Scientist: The target is a DUF1993 domain-containing protein from Kaistia: MADFYSISVPVLIRYLRQLDGLLVRVADFAAARGVSEADLLALSLSTDMFDLRRQVLIAAGFSIRALRPIAPALAAVPNAEAATIVELHARIAERIDALSRLEPGDINGKEAVRVIETAGEAEFETDALTFLTQYALPNFFFHFMTAFAILRQASVLIGKADFDGFHAYPPGFRFV

The starting minibinder is: GDDEDDAMERFRAAGRRYLERRLEKGKNPETTRATLDKLDNAKSLASVKDVMWEFQQALDLDPFDLF

All structures and outcomes here are computed predictions, not measurements.

Does the binder gain affinity from K to M at position 27 and L to F at position 66?

Colleague: No, predicted affinity is about unchanged, so the starting design remains the template. Both loop positions are peripheral. Position 27 gives up faint contact with target T118 and E123, and phenylalanine only grazes target D48, where leucine rested.

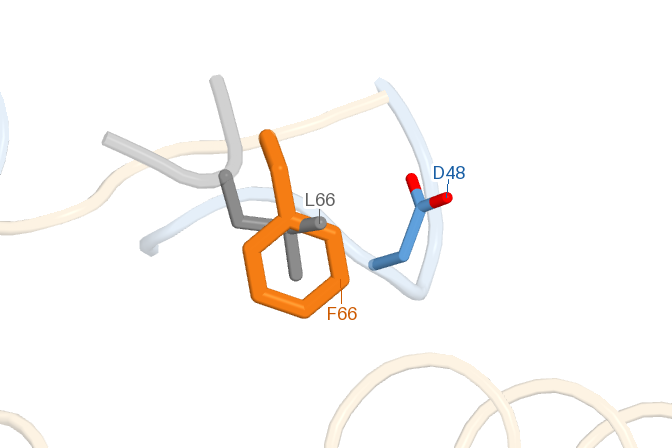
L to F at position 66 beside target D48, with the old side chain gray, the new orange and target residues blue. Here and below, any dashes link polar atoms that lie close in one sampled model; the text counts only contacts that most of the models share.

Scientist: Do R to A at position 10, G to A at 15, R to K at 21 and L to D at 61 undermine the template or build on it?

Colleague: They undermine its predicted binding and are dropped. The first helix loses salt bridges to target D48 and E121, which may outweigh the new bridge from binder D61 to target R68.

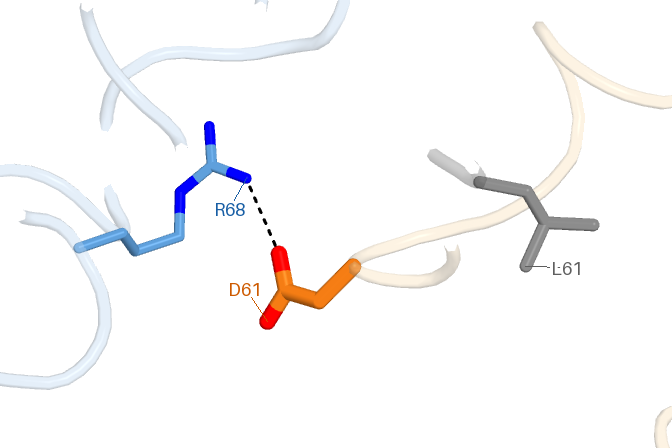
L to D at position 61 near target R68, with the old binder overlaid on the new pose.

Scientist: Say we introduce Q to M at position 57 and D to P at 62. Gain, loss, or no real change?

Colleague: A predicted gain, and this variant becomes the template. Methionine, in the third helix, trades a hydrogen bond to target A80 for packing against target N79 and E81. The loop proline rests on target R65, giving up a salt bridge there and a hydrogen bond to target Y135, but removing a negative charge near target E117. Better packing or less repulsion could be responsible.

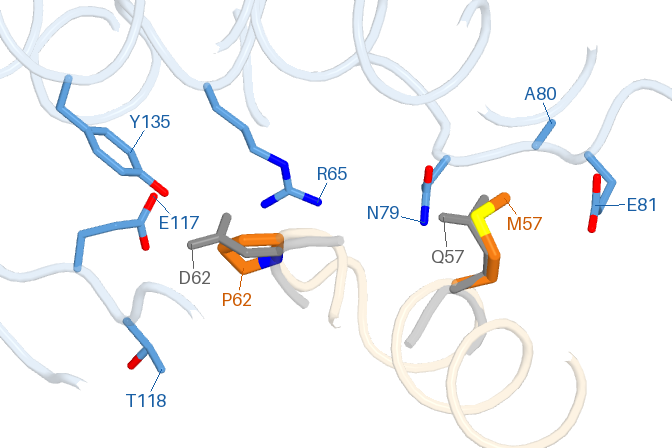
D to P at position 62 and Q to M at 57, with target R65, N79, E81 and E117.

Scientist: Would you expect D to E at position 3 and R to K at 21 to help engagement?

Colleague: No, modelled engagement seems unaffected, and the template stays. Position 3 makes no lasting contact either way. Lysine adds a hydrogen bond to the backbone of target E121, without evident benefit.

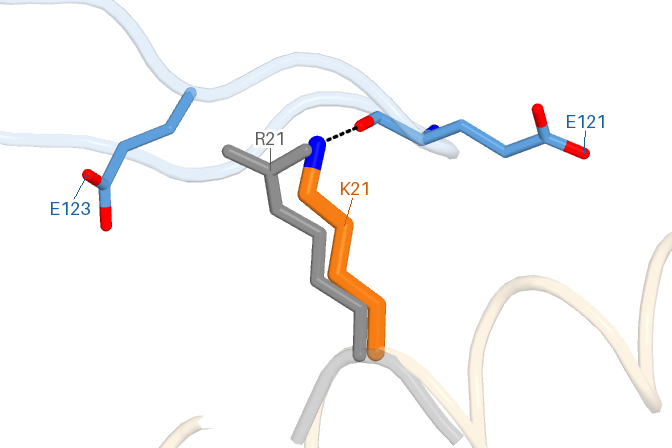
R to K at position 21, with target E121 and E123.

Scientist: Do W to E at position 53 and D to Y at 60 leave affinity intact?

Colleague: No, predicted affinity drops sharply, and both are discarded. In the template, binder W53 lies against target F50, R54, L57 and I58 and hydrogen-bonds to target E81, while binder D60 pairs with target R65 and R68. The variant cannot be placed reliably, so its contacts are unknown. A small, charged glutamate probably suits that largely hydrophobic patch poorly, though either replacement could be responsible.

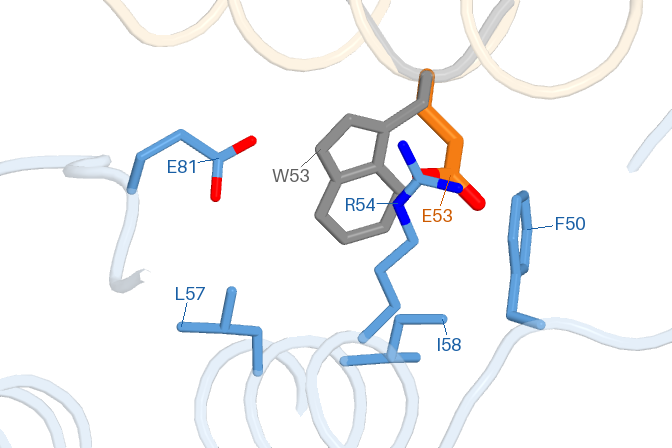
W to E at position 53, overlaid on the earlier pose, with target F50, R54, L57, I58 and E81.

Scientist: L to S at position 45 with K to M at 49: good idea or bad idea for binding?

Colleague: Good idea: predicted affinity rises, making this the template. In the third helix, lysine hydrogen-bonded to the backbone of target T47 and M49; methionine instead lies along target D48, M49 and F50. A flexible, nonpolar chain may suit that surface better. Serine keeps contact with target T47, and its share cannot be separated.

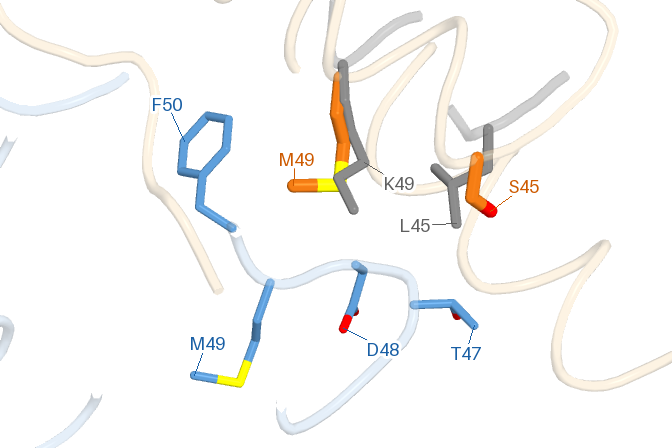
K to M at position 49 and L to S at 45, with target T47, D48, M49 and F50.

Scientist: Are A to L at position 14 and K to R at 27 gain-of-affinity replacements?

Colleague: No, together they reduce predicted affinity and are not kept. Leucine only brushes target E121, as alanine did, and position 27 remains unengaged. Binder F64 and L66 lose packing on target E121 and G120, respectively, but the replaced residues' contacts don't explain why.

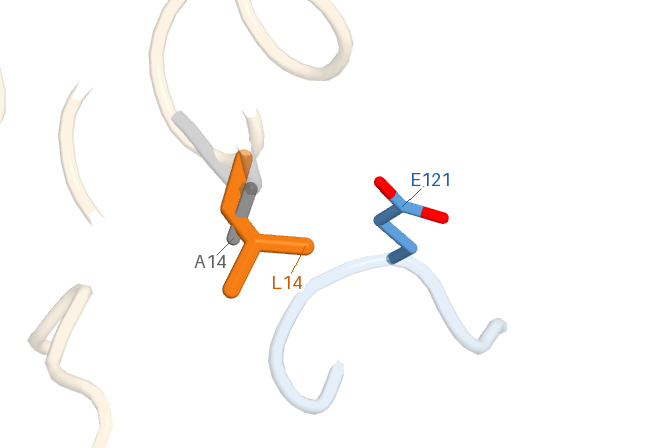
A to L at position 14, with target E121.

Scientist: Do Y to F at position 18 and L to W at 66 build on the template or undermine it?

Colleague: They undermine it in the prediction, so it stays. Either ring at 18 just skims target T118 and G120. Tryptophan loses leucine's contact with target G120, and neighbouring binder D65 stops packing against target H143, suggesting that the bulk unsettles the binder's tail.

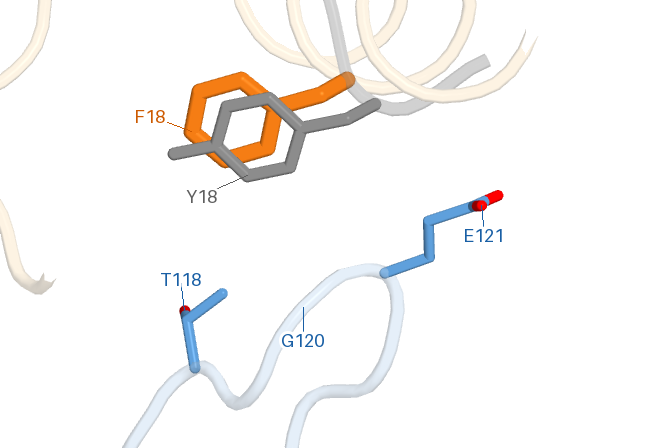
Y to F at position 18, with target T118, G120 and E121.

Scientist: Say we combine F to Y at position 11, A to F at 14, M to L at 49 and L to A at 66. Gain, loss, or no real change?

Colleague: A predicted loss, so none carries forward. The new rings settle against target D48 and E121, and leucine keeps methionine's partners. However, alanine no longer reaches target G120, and binder F64 loses its packing on target G120 and E121. A loosened tail may be the cost.

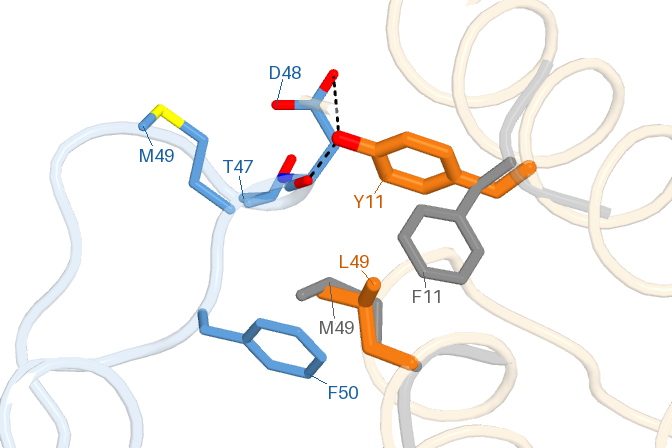
M to L at position 49 and F to Y at 11, with target D48, M49 and F50.

Scientist: Would you expect D to S at position 60 and P to Q at 62 to help?

Colleague: No, they should hinder engagement, and the template stands. Serine retains a backbone hydrogen bond to target N79 but loses aspartate's salt bridge to target R68 and contact with target P78. Glutamine adds a hydrogen bond to target R65, apparently too little to offset the lost charge or proline's rigidity.

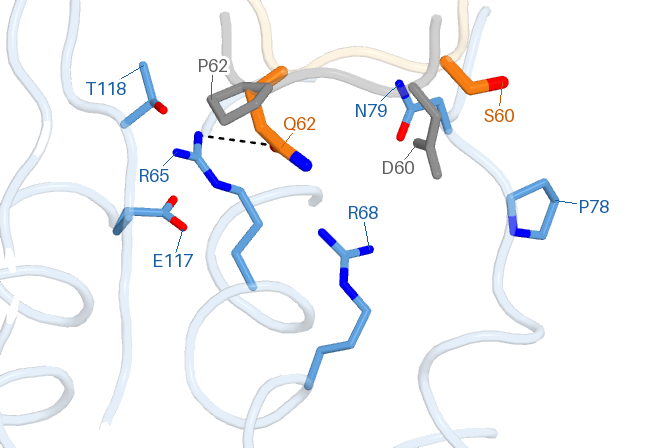
D to S at position 60 and P to Q at 62, with target R65, R68, P78 and N79.

Scientist: Is affinity unchanged by R to Y at position 10 and D to I at 65?

Colleague: No, computed affinity falls steeply, and both are dropped. Tyrosine forfeits arginine's salt bridge with target D48. Isoleucine loses aspartate's hydrogen bond and packing with target H143 and scarcely reaches target F50. Either polar partnership could be the important one.

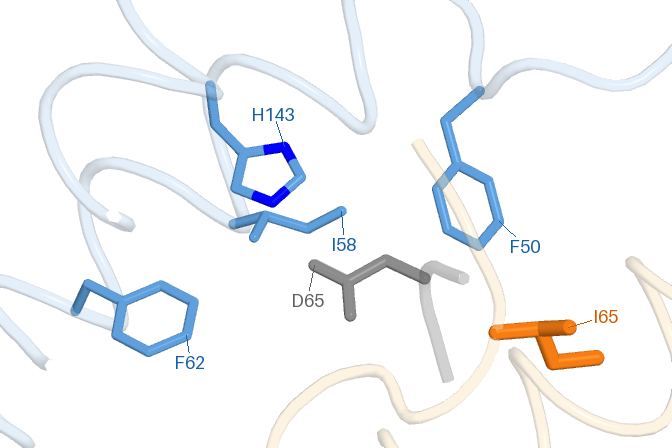
D to I at position 65, with target F50, I58, F62 and H143.

Scientist: R to P at position 17 with Y to D at 18: good idea or bad idea?

Colleague: Bad idea: predicted binding drops, and the template stays. Proline removes a salt bridge to target E121 and may distort the first helix. Aspartate gains packing and a hydrogen bond to that glutamate's backbone, but brings like charges together.

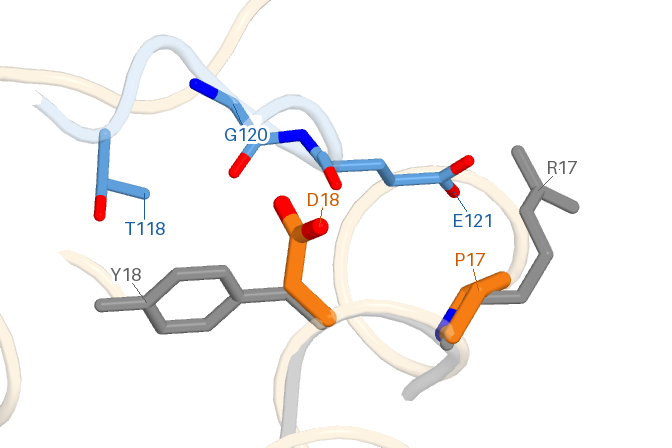
Y to D at position 18 and R to P at 17, with target T118, G120 and E121.

Scientist: Do Y to V at position 18 and P to Q at 62 bring a gain in affinity?

Colleague: No, they lower modelled affinity, so neither is kept. Position 18 remains marginal. Glutamine again hydrogen-bonds to target R65, while binder D65 loses its hold on target H143. Both glutamine variants fare worse, hinting that proline usefully shapes this loop, though neither isolates it.

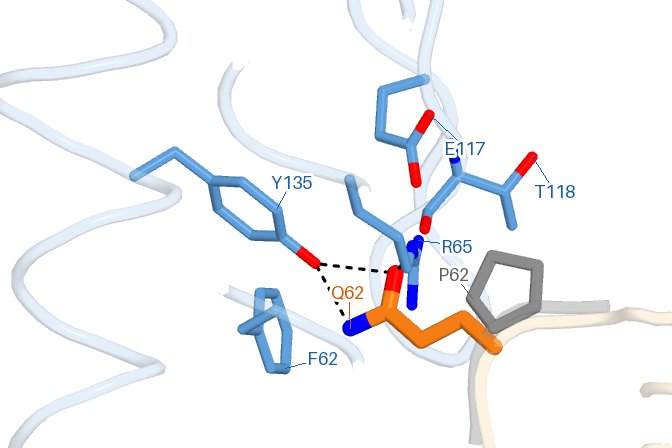
P to Q at position 62, with target F62, R65, E117 and Y135.

Scientist: Do E to K at position 4 and F to Y at 64 undermine the template or improve it?

Colleague: They undermine predicted binding and are set aside. Lysine loses a glancing contact with target T47. Tyrosine stays against target G120 but exchanges packing on target E121 for a hydrogen bond, perhaps a poor trade where water competes. Binder D60 also loses its bridge to target R68.

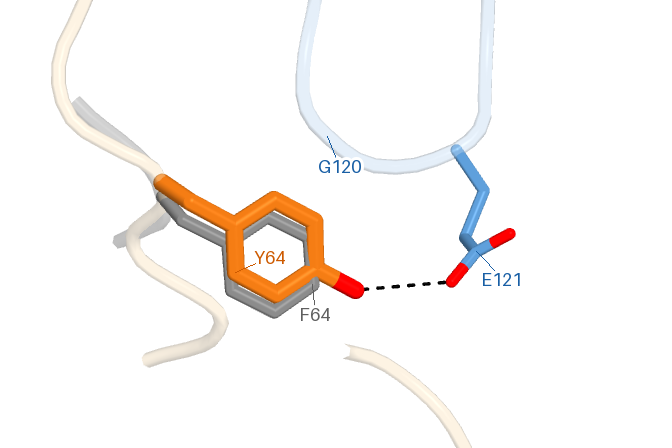
F to Y at position 64, with target G120 and E121.

Scientist: Say we introduce D to E at position 3, F to W at 11, D to L at 40 and Q to S at 56. Gain, loss, or no real change?

Colleague: A predicted gain, giving a new template. Where phenylalanine only grazed target D48, tryptophan covers target D48 and F50 and hydrogen-bonds to that aspartate's backbone. Its larger ring and NH donor make it the likeliest contributor, though it is not isolated. Binder E3 hardly reaches target T47, position 40 makes no steady contact, and serine preserves a backbone hydrogen bond to target N79.

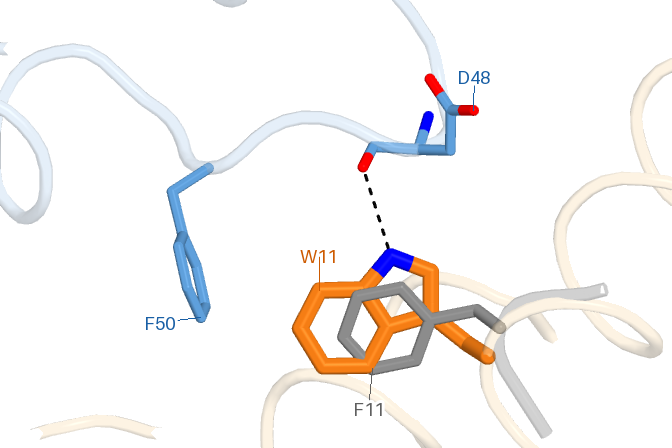
F to W at position 11, with target D48 and F50.

Scientist: Would you expect help from Y to I at position 18, M to I at 49, S to N at 56 and D to G at 60?

Colleague: No, they are expected to hinder engagement greatly, so the template holds. Branched isoleucine at 49 keeps only target F50 among methionine's partners. Positions 56 and 60 lose their hydrogen bonds to target N79, as does binder D65 to target H143. New packing between binder I18 and target E121 apparently cannot compensate.

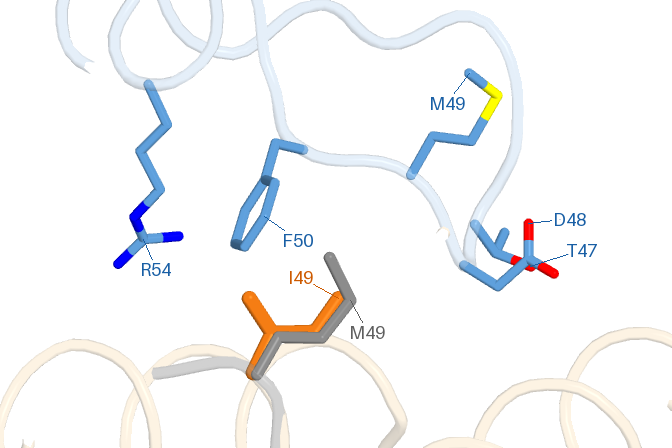
M to I at position 49, with target D48, M49, F50 and R54.

Scientist: Do D to A at position 6 and V to P at 48 leave affinity intact?

Colleague: Yes, predicted affinity is about the same, and the template is retained. Neither helical position steadily touches the target before or after, which may explain the tolerance.

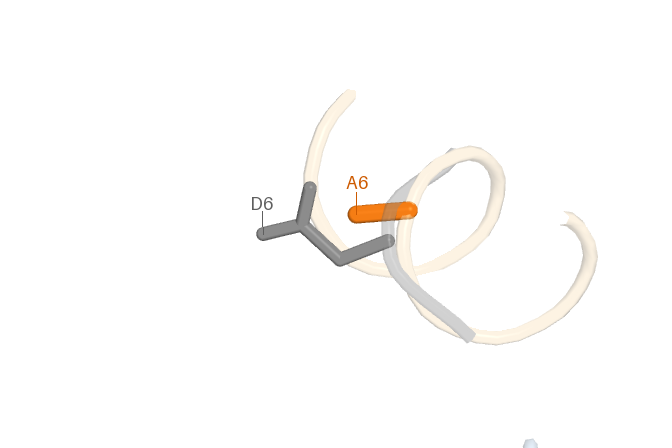
D to A at position 6, with no target residue near enough to draw.

Scientist: Which design comes out best overall?

Colleague: The one carrying E3, W11, L40, S45, M49, S56, M57 and P62. Its interface is confidently modelled, and its predicted binding is far better than the start's: GDEEDDAMERWRAAGRRYLERRLEKGKNPETTRATLDKLLNAKSSASVMDVMWEFSMALDLPPFDLF

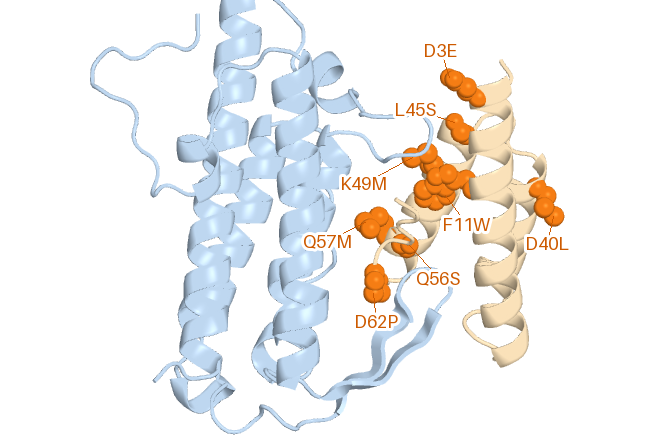
The whole final complex, target pale blue and binder pale orange, with side chains that differ from the start as orange spheres.

Scientist: What does this target want from a binder?

Colleague: The predictions favor a large aromatic, binder W53, on the patch around target F50, L57 and I58, with binder W11 and flexible, nonpolar M49 covering target D48 to F50. Around these, they favor complementary charges: binder R10, R17 and D50 facing target D48, E121 and R54, respectively.

They also favor holding target N79 through binder M57, D60 and the backbone at 56. In the tail, they prefer proline at 62 against target R65, phenylalanine at 64 against target G120 and E121, and aspartate at 65 bonded to target H143.

They disfavor charge at 53, branching at 49, proline at 17, and removing binder R10, D60 or D65. Because the replacements come in groups, each single-position preference remains an inference.